The binder covers a patch of the bacterial UPF0311 protein BN1012_Phect2948 made up of several strands, their neighbouring loops and a short helical stretch. It is a 63-residue minibinder with three helices, the first of which supplies most of the contacts.

Target sequence: MVAALKSEFLCSMAASLDASLPVGAGPIGNRMVAYVASGTVEGDKLKGEILPGGGDWALVRQDGCLVIDVRICIKTHDGAIIYVTYGGRMDIPADLQPKVFNPQTAESVDPADYYFRTCPLFETGDERYAWLNRIQAVGVGRLTSTGVSYDVHQIL

Starting binder: GVNPHVALNHAQLWLAILEMVSDEVYVSRMGDGGYNEKESLKIFPEYKEEAKEAIREAEEALQ

Structure prediction before any mutation:
Amino acid sequence: MVAALKSEFLCSMAASLDASLPVGAGPIGNRMVAYVASGTVEGDKLKGEILPGGGDWALVRQDGCLVIDVRICIKTHDGAIIYVTYGGRMDIPADLQPKVFNPQTAESVDPADYYFRTCPLFETGDERYAWLNRIQAVGVGRLTSTGVSYDVHQIL
Amino acid sequence: GVNPHVALNHAQLWLAILEMVSDEVYVSRMGDGGYNEKESLKIFPEYKEEAKEAIREAEEALQ
């Protein structure tokens, strides 16, 4: 009997960018570095803002899949600092790419029609949020008119 | 208004995909098993030009 994986919604995140740096196709893949300008985090147990200074060191592989590699910090509404790291995969069917990669049309595409998944890990020394240090999360990502968003679920 | 840094990043990601994959790899990812190589080969150069134009427009907005 296979055990069911259970999850619970944790928060939504939305981020925007202030730089995009095409490193280009090197021996590892086609690297794109994006710096985060700002963002929001909304949820019953976790609410705040995404601070500038983080980024995604994304890599496009020869199979067309985008490898996500993010480091950011959140400042909670009550002043805690939470460090977040995540990897992931973004794989968008070729016929959907023109709409998804255009911010004016990105939200017209149902995120269930492509694959954008992340595995966030949280780290903080603030006792109010120390429970975050012991969980694994999964994000369902989406490209939006303002950047990127995630619905983040805690694995139970 | 769209943030031009976001527009630039998304167009550059798209171009990065288009430049990394061969026509055959790209079309193999046109939905599960719904591959039409002839039609996909016609679209692929148009997508590259569209991504490059989007990059140019975003770069102009950033000047």

All structures and effects described here are model predictions, and none has been tested by experiment. Each step makes one change to the reference, the best binder so far, and a change is kept only if it improves on that reference.

Problem. Binder H10, in the first helix, rests against target F101, L143 and G147. How would you characterise the predicted impact of H10N on the bound state?

Solution. The modelled bound state is essentially unaltered. Asparagine reaches only target F101, which suggests that histidine gains little from its other contacts.

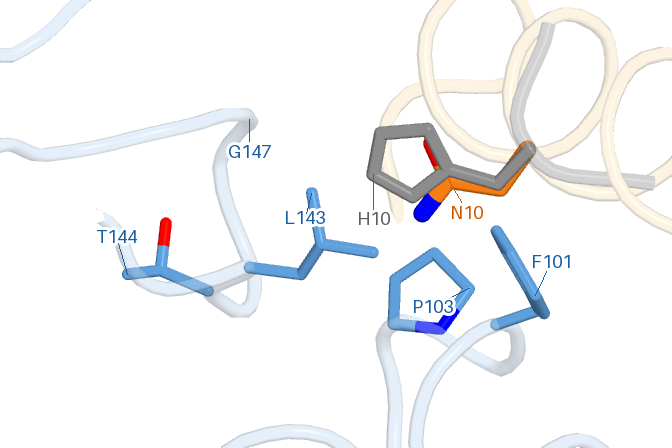
H10N near target F101, L143 and G147, with the old side chain gray, the new one orange and target residues blue. Dashes in these pictures mark polar contacts in a single prediction; only those that persist from model to model count as bonds in the text.

Problem. Binder V6, a turn earlier, touches target L17, T146 and G147. Can you tell whether V6A damages the modelled interface?

Solution. No, binding is predicted to hold. Alanine keeps only target T146, but binder N3 gains hydrogen bonds to the backbone of target S145 and T146, perhaps compensating.

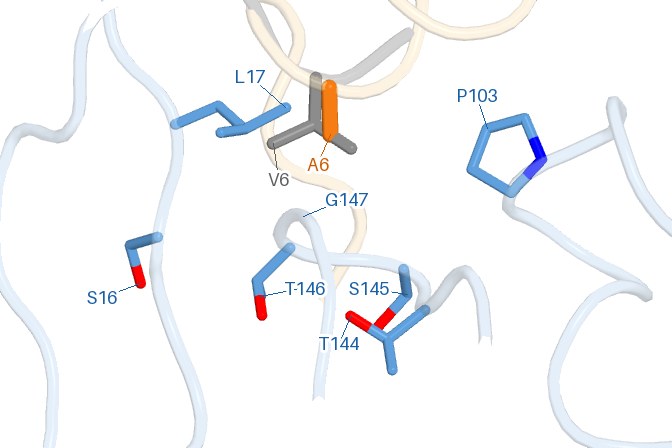
V6A beside target L17, T146 and G147.

Problem. Binder E19, late in the first helix, only grazes target N30. Is the E19Y variant expected to bind less well than the reference?

Solution. Yes, less well in the model. Tyrosine merely brushes target A25 and N30. These contacts do not explain the decline, though a large ring left mostly exposed may be a poor trade for a soluble glutamate.

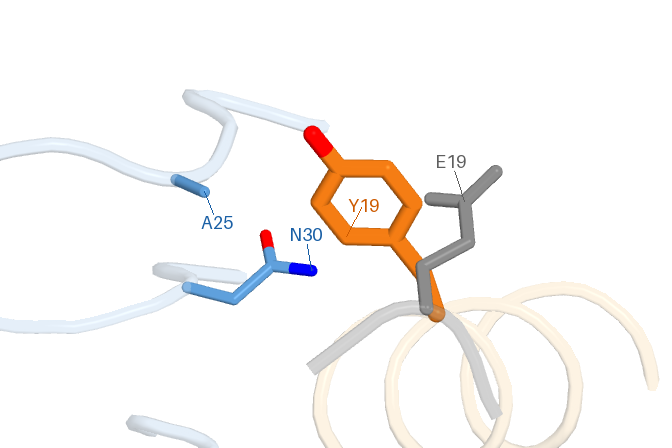
E19Y with target A25 and N30.

Problem. Binder L8, in the first helix, lies against target S20. What does L8Q do to the modelled bound state?

Solution. It is predicted to be destabilised. Glutamine touches target A19 and hydrogen-bonds to the backbone of S20. That bond may not repay the cost of taking a polar group out of water and giving up leucine's nonpolar surface.

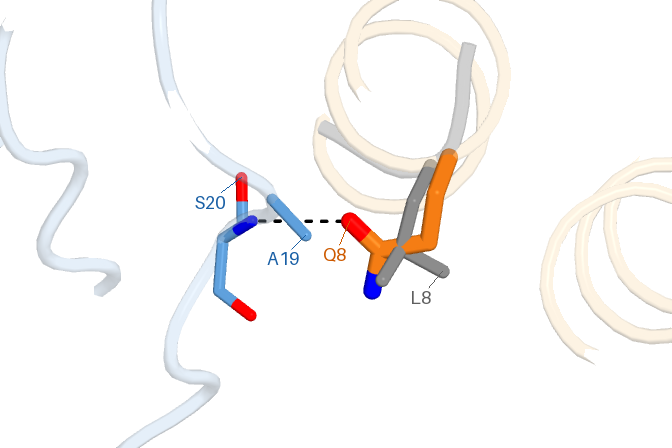
L8Q next to target A19 and S20.

Problem. Binder W14, midway along the first helix, sits against target Q97, P98 and F101 and hydrogen-bonds to Q97. Would you expect W14M to damage the interface?

Solution. Yes, predicted binding suffers greatly. Methionine touches the same residues but loses the hydrogen bond. Its thin, flexible chain probably cannot replace a broad ring against proline and phenylalanine, although the step does not separate shape from hydrogen bonding.

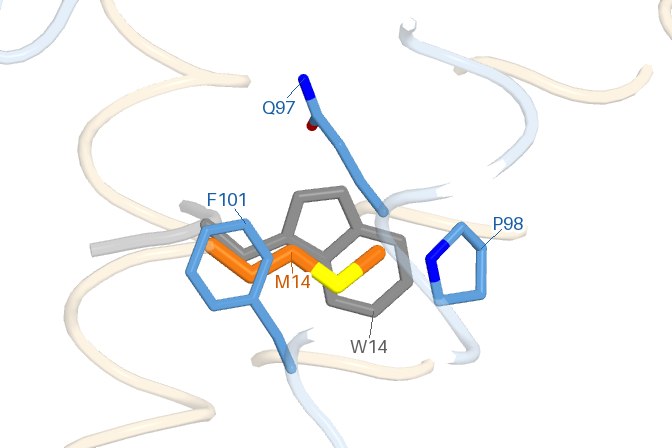
W14M against target Q97, P98 and F101.

Problem. Binder E50, in the third helix, makes only glancing contact with target P98. Does the E50P variant bind less well in the model?

Solution. Yes, it is predicted to bind less well. Proline has no lasting target contact, and binder L13 and Y26 lose target M32 and A94 respectively, while binder F44 gains A94. Lacking a backbone NH, proline probably distorts the helix and shifts its neighbours.

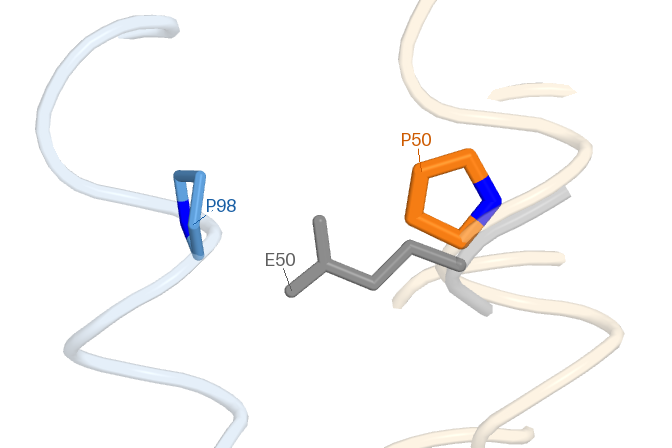
E50P near target P98.

Problem. The reference still has H10 against target F101, L143 and G147. How would you describe the predicted effect of H10F on the bound state?

Solution. The modelled bound state is stabilised, and H10F enters the reference. Phenylalanine keeps those contacts and adds target N102 and P103. A larger, nonpolar ring probably fills this mostly hydrophobic site in a way that neither histidine nor asparagine does.

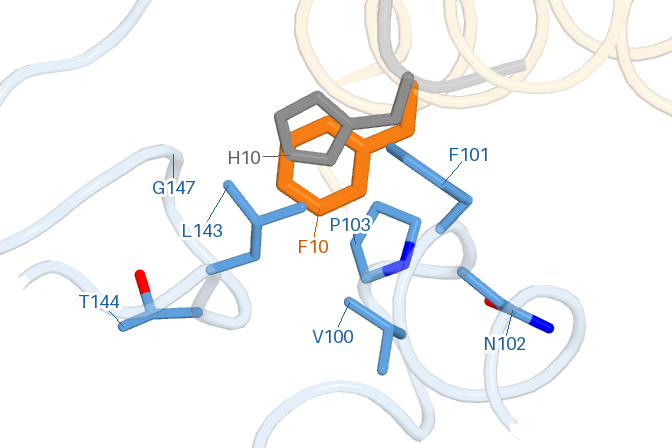
H10F among target F101, N102, P103, L143 and G147.

Problem. Binder F10 now touches target F101, N102, P103, L143 and G147. Can you say whether F10R harms the modelled interface?

Solution. Yes, binding likely suffers in the prediction. Arginine still touches target F101, P103 and L143 and hydrogen-bonds to the backbone of T144 and G147. Those bonds apparently do not offset losing the ring and placing a charge among nonpolar groups.

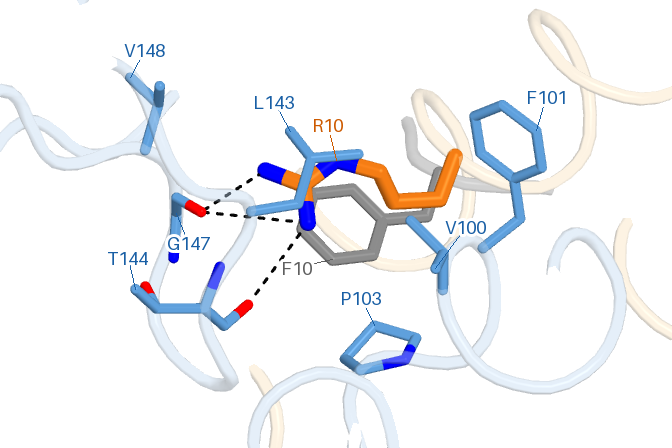
F10R with target F101, P103, L143, T144 and G147.

Problem. Binder Y47, in the third helix, leans on target P98. Is the Y47F variant predicted to bind less well than the reference?

Solution. No, it is predicted to bind better, and Y47F joins H10F in the reference. The contact with target P98 remains, so contacts alone give no explanation. The ring may do the useful work, with the hydroxyl being costly to shield from water.

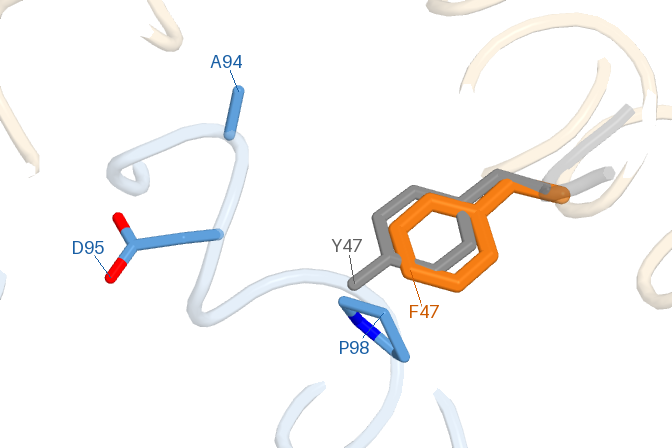
Y47F near target A94, D95 and P98.

Problem. Binder M20, near the end of the first helix, touches target G29, N30, V60, R61 and Q62. What impact does M20N have on the modelled bound state?

Solution. Predicted stability is about the same, so M20 stays. Asparagine touches target N30, V60 and Q62 and hydrogen-bonds to the backbone of V60 and R61. With backbone groups available here, polar bonding can apparently substitute for methionine's packing.

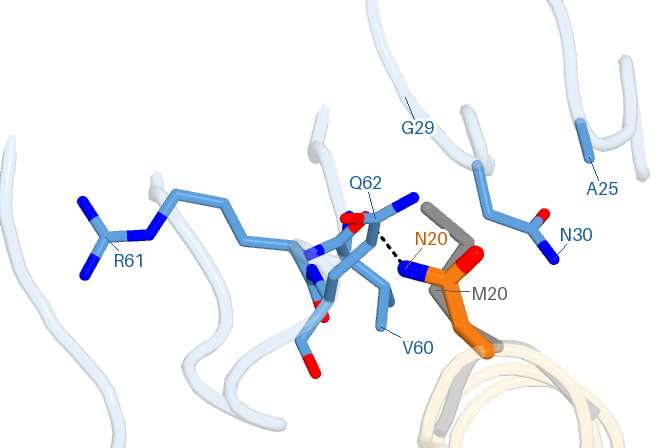
M20N beside target N30, V60, R61 and Q62.

Problem. Binder N9, in the first helix, touches target L17 and hydrogen-bonds to S20. Would you expect N9R to damage the interface?

Solution. No, computed binding holds at about the same level. Arginine keeps the bond to target S20, reaches A34, bonds to the backbone of M32 and forms a salt bridge with D56. Immobilising and dehydrating this long, charged side chain may cancel those gains.

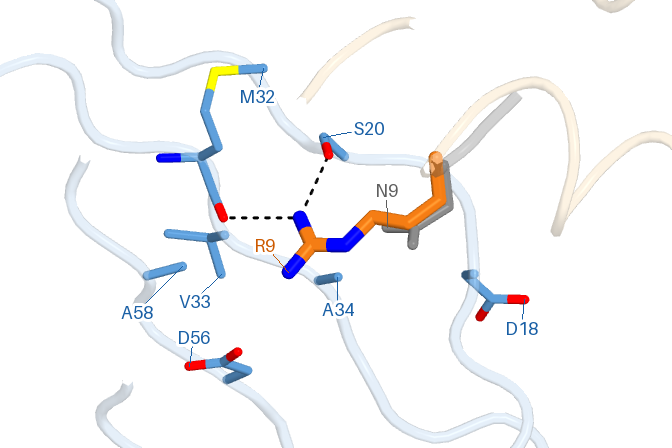
N9R with target S20, M32, A34 and D56.

Problem. Binder N9 therefore remains, against target L17 and bonded to S20. Does the N9H variant bind less well in the model?

Solution. Yes, its predicted binding is weaker. Histidine keeps both interactions and adds packing against target S20 and A34, but binder Q12 and A16 lose their packing against target S20 and M32 respectively. A rigid ring may fit less easily than a small amide or a flexible arginine.

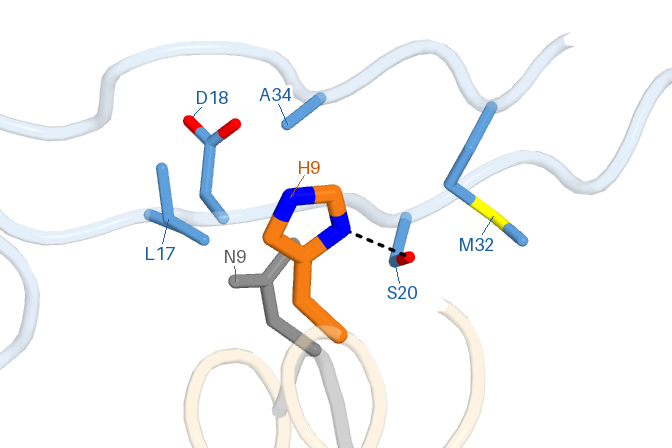
N9H with target L17, S20 and A34.

Problem. Binder K38, in the third helix, has no persistent contact with the target. How would you characterise the predicted impact of K38E?

Solution. The modelled bound state is practically unaltered. Glutamate also stays clear of the target, which probably explains why reversing the charge matters so little.

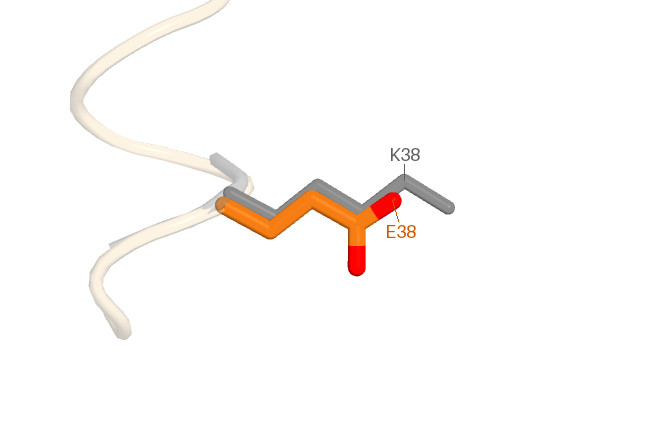
K38E, with no target residue close enough to be drawn.

Problem. Binder Y26, in the second helix, rests on target A94. Can you tell whether Y26F damages the modelled interface?

Solution. No, it is predicted to benefit binding, and Y26F enters the reference. The ring stays on target A94, and binder N9 gains a hydrogen bond to the backbone of target D18. A wholly nonpolar ring may suit alanine's methyl group better, although the distant bond could also contribute.

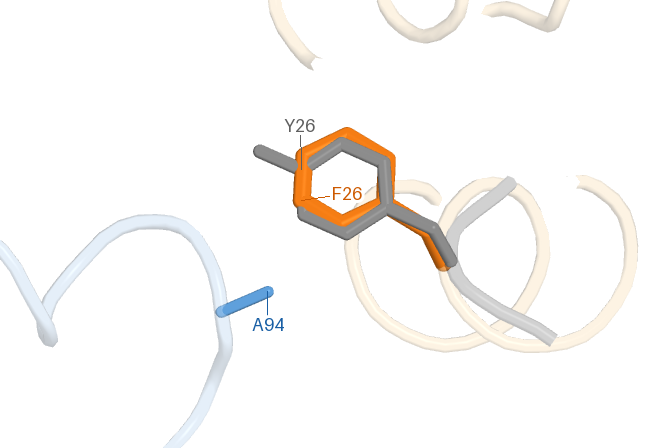
Y26F beside target A94.

Problem. Binder H5, early in the first helix, now only skims target L17, D18 and A19. Is the H5F variant expected to bind less well than the reference?

Solution. No, about as well in the model. Phenylalanine skims the same residues, while binder F26 loses target A94. A nonpolar ring probably has little to offer where so little of it meets the target.

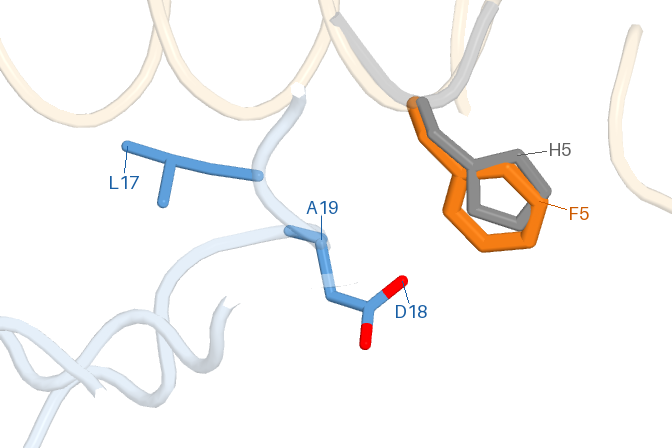
H5F near target L17, D18 and A19.

Problem. Binder L8 lies against target A19 in the current reference. What does L8M do to the modelled bound state?

Solution. It is predicted to be largely unaltered, so L8 stays. Methionine also touches target A19. Together with the earlier glutamine result, this suggests that nonpolar character matters more here than exact shape.

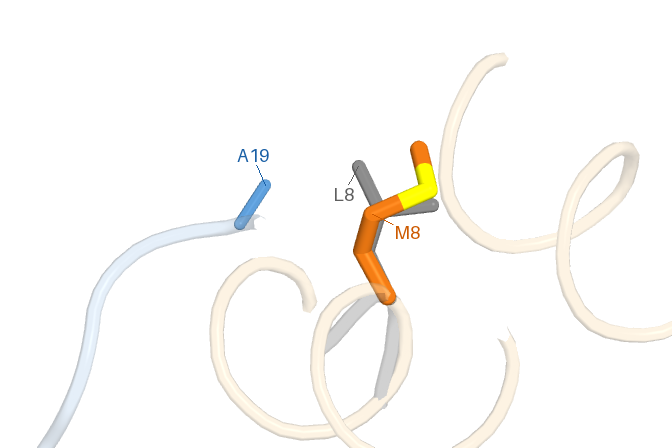
L8M next to target A19.

The best design carries H10F, Y47F and Y26F. It is predicted to bind far better than the starting binder, and its interface is modelled with confidence.

Final binder: GVNPHVALNFAQLWLAILEMVSDEVFVSRMGDGGYNEKESLKIFPEFKEEAKEAIREAEEALQ

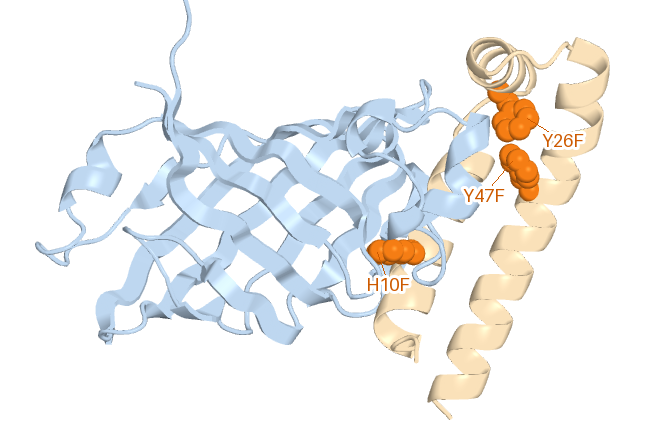
The whole final complex, with the target pale blue, the binder pale orange and the side chains that differ from the start as orange spheres.

The predictions favor a nonpolar centre built around target F101. Binder position 14 does far better with tryptophan than methionine against target Q97, P98 and F101, and position 10 does best with phenylalanine among target F101, P103 and L143. Binder L13 and I17 also meet target F101, and binder R29 forms a salt bridge with target D91, though none of these positions is varied here. At binder positions 26 and 47, facing target A94 and P98, phenylalanine is preferred to tyrosine.

Around that centre the predictions allow more choice: leucine or methionine at binder position 8, asparagine or arginine at 9, and methionine or asparagine at 20. Positions 5, 6 and 38 tolerate the changes tried. The predictions disfavor arginine at 10, glutamine at 8, histidine at 9, tyrosine at 19 and proline at 50 within the third helix. On this surface, well-seated nonpolar rings are favored over side chains that simply add hydrogen bonds.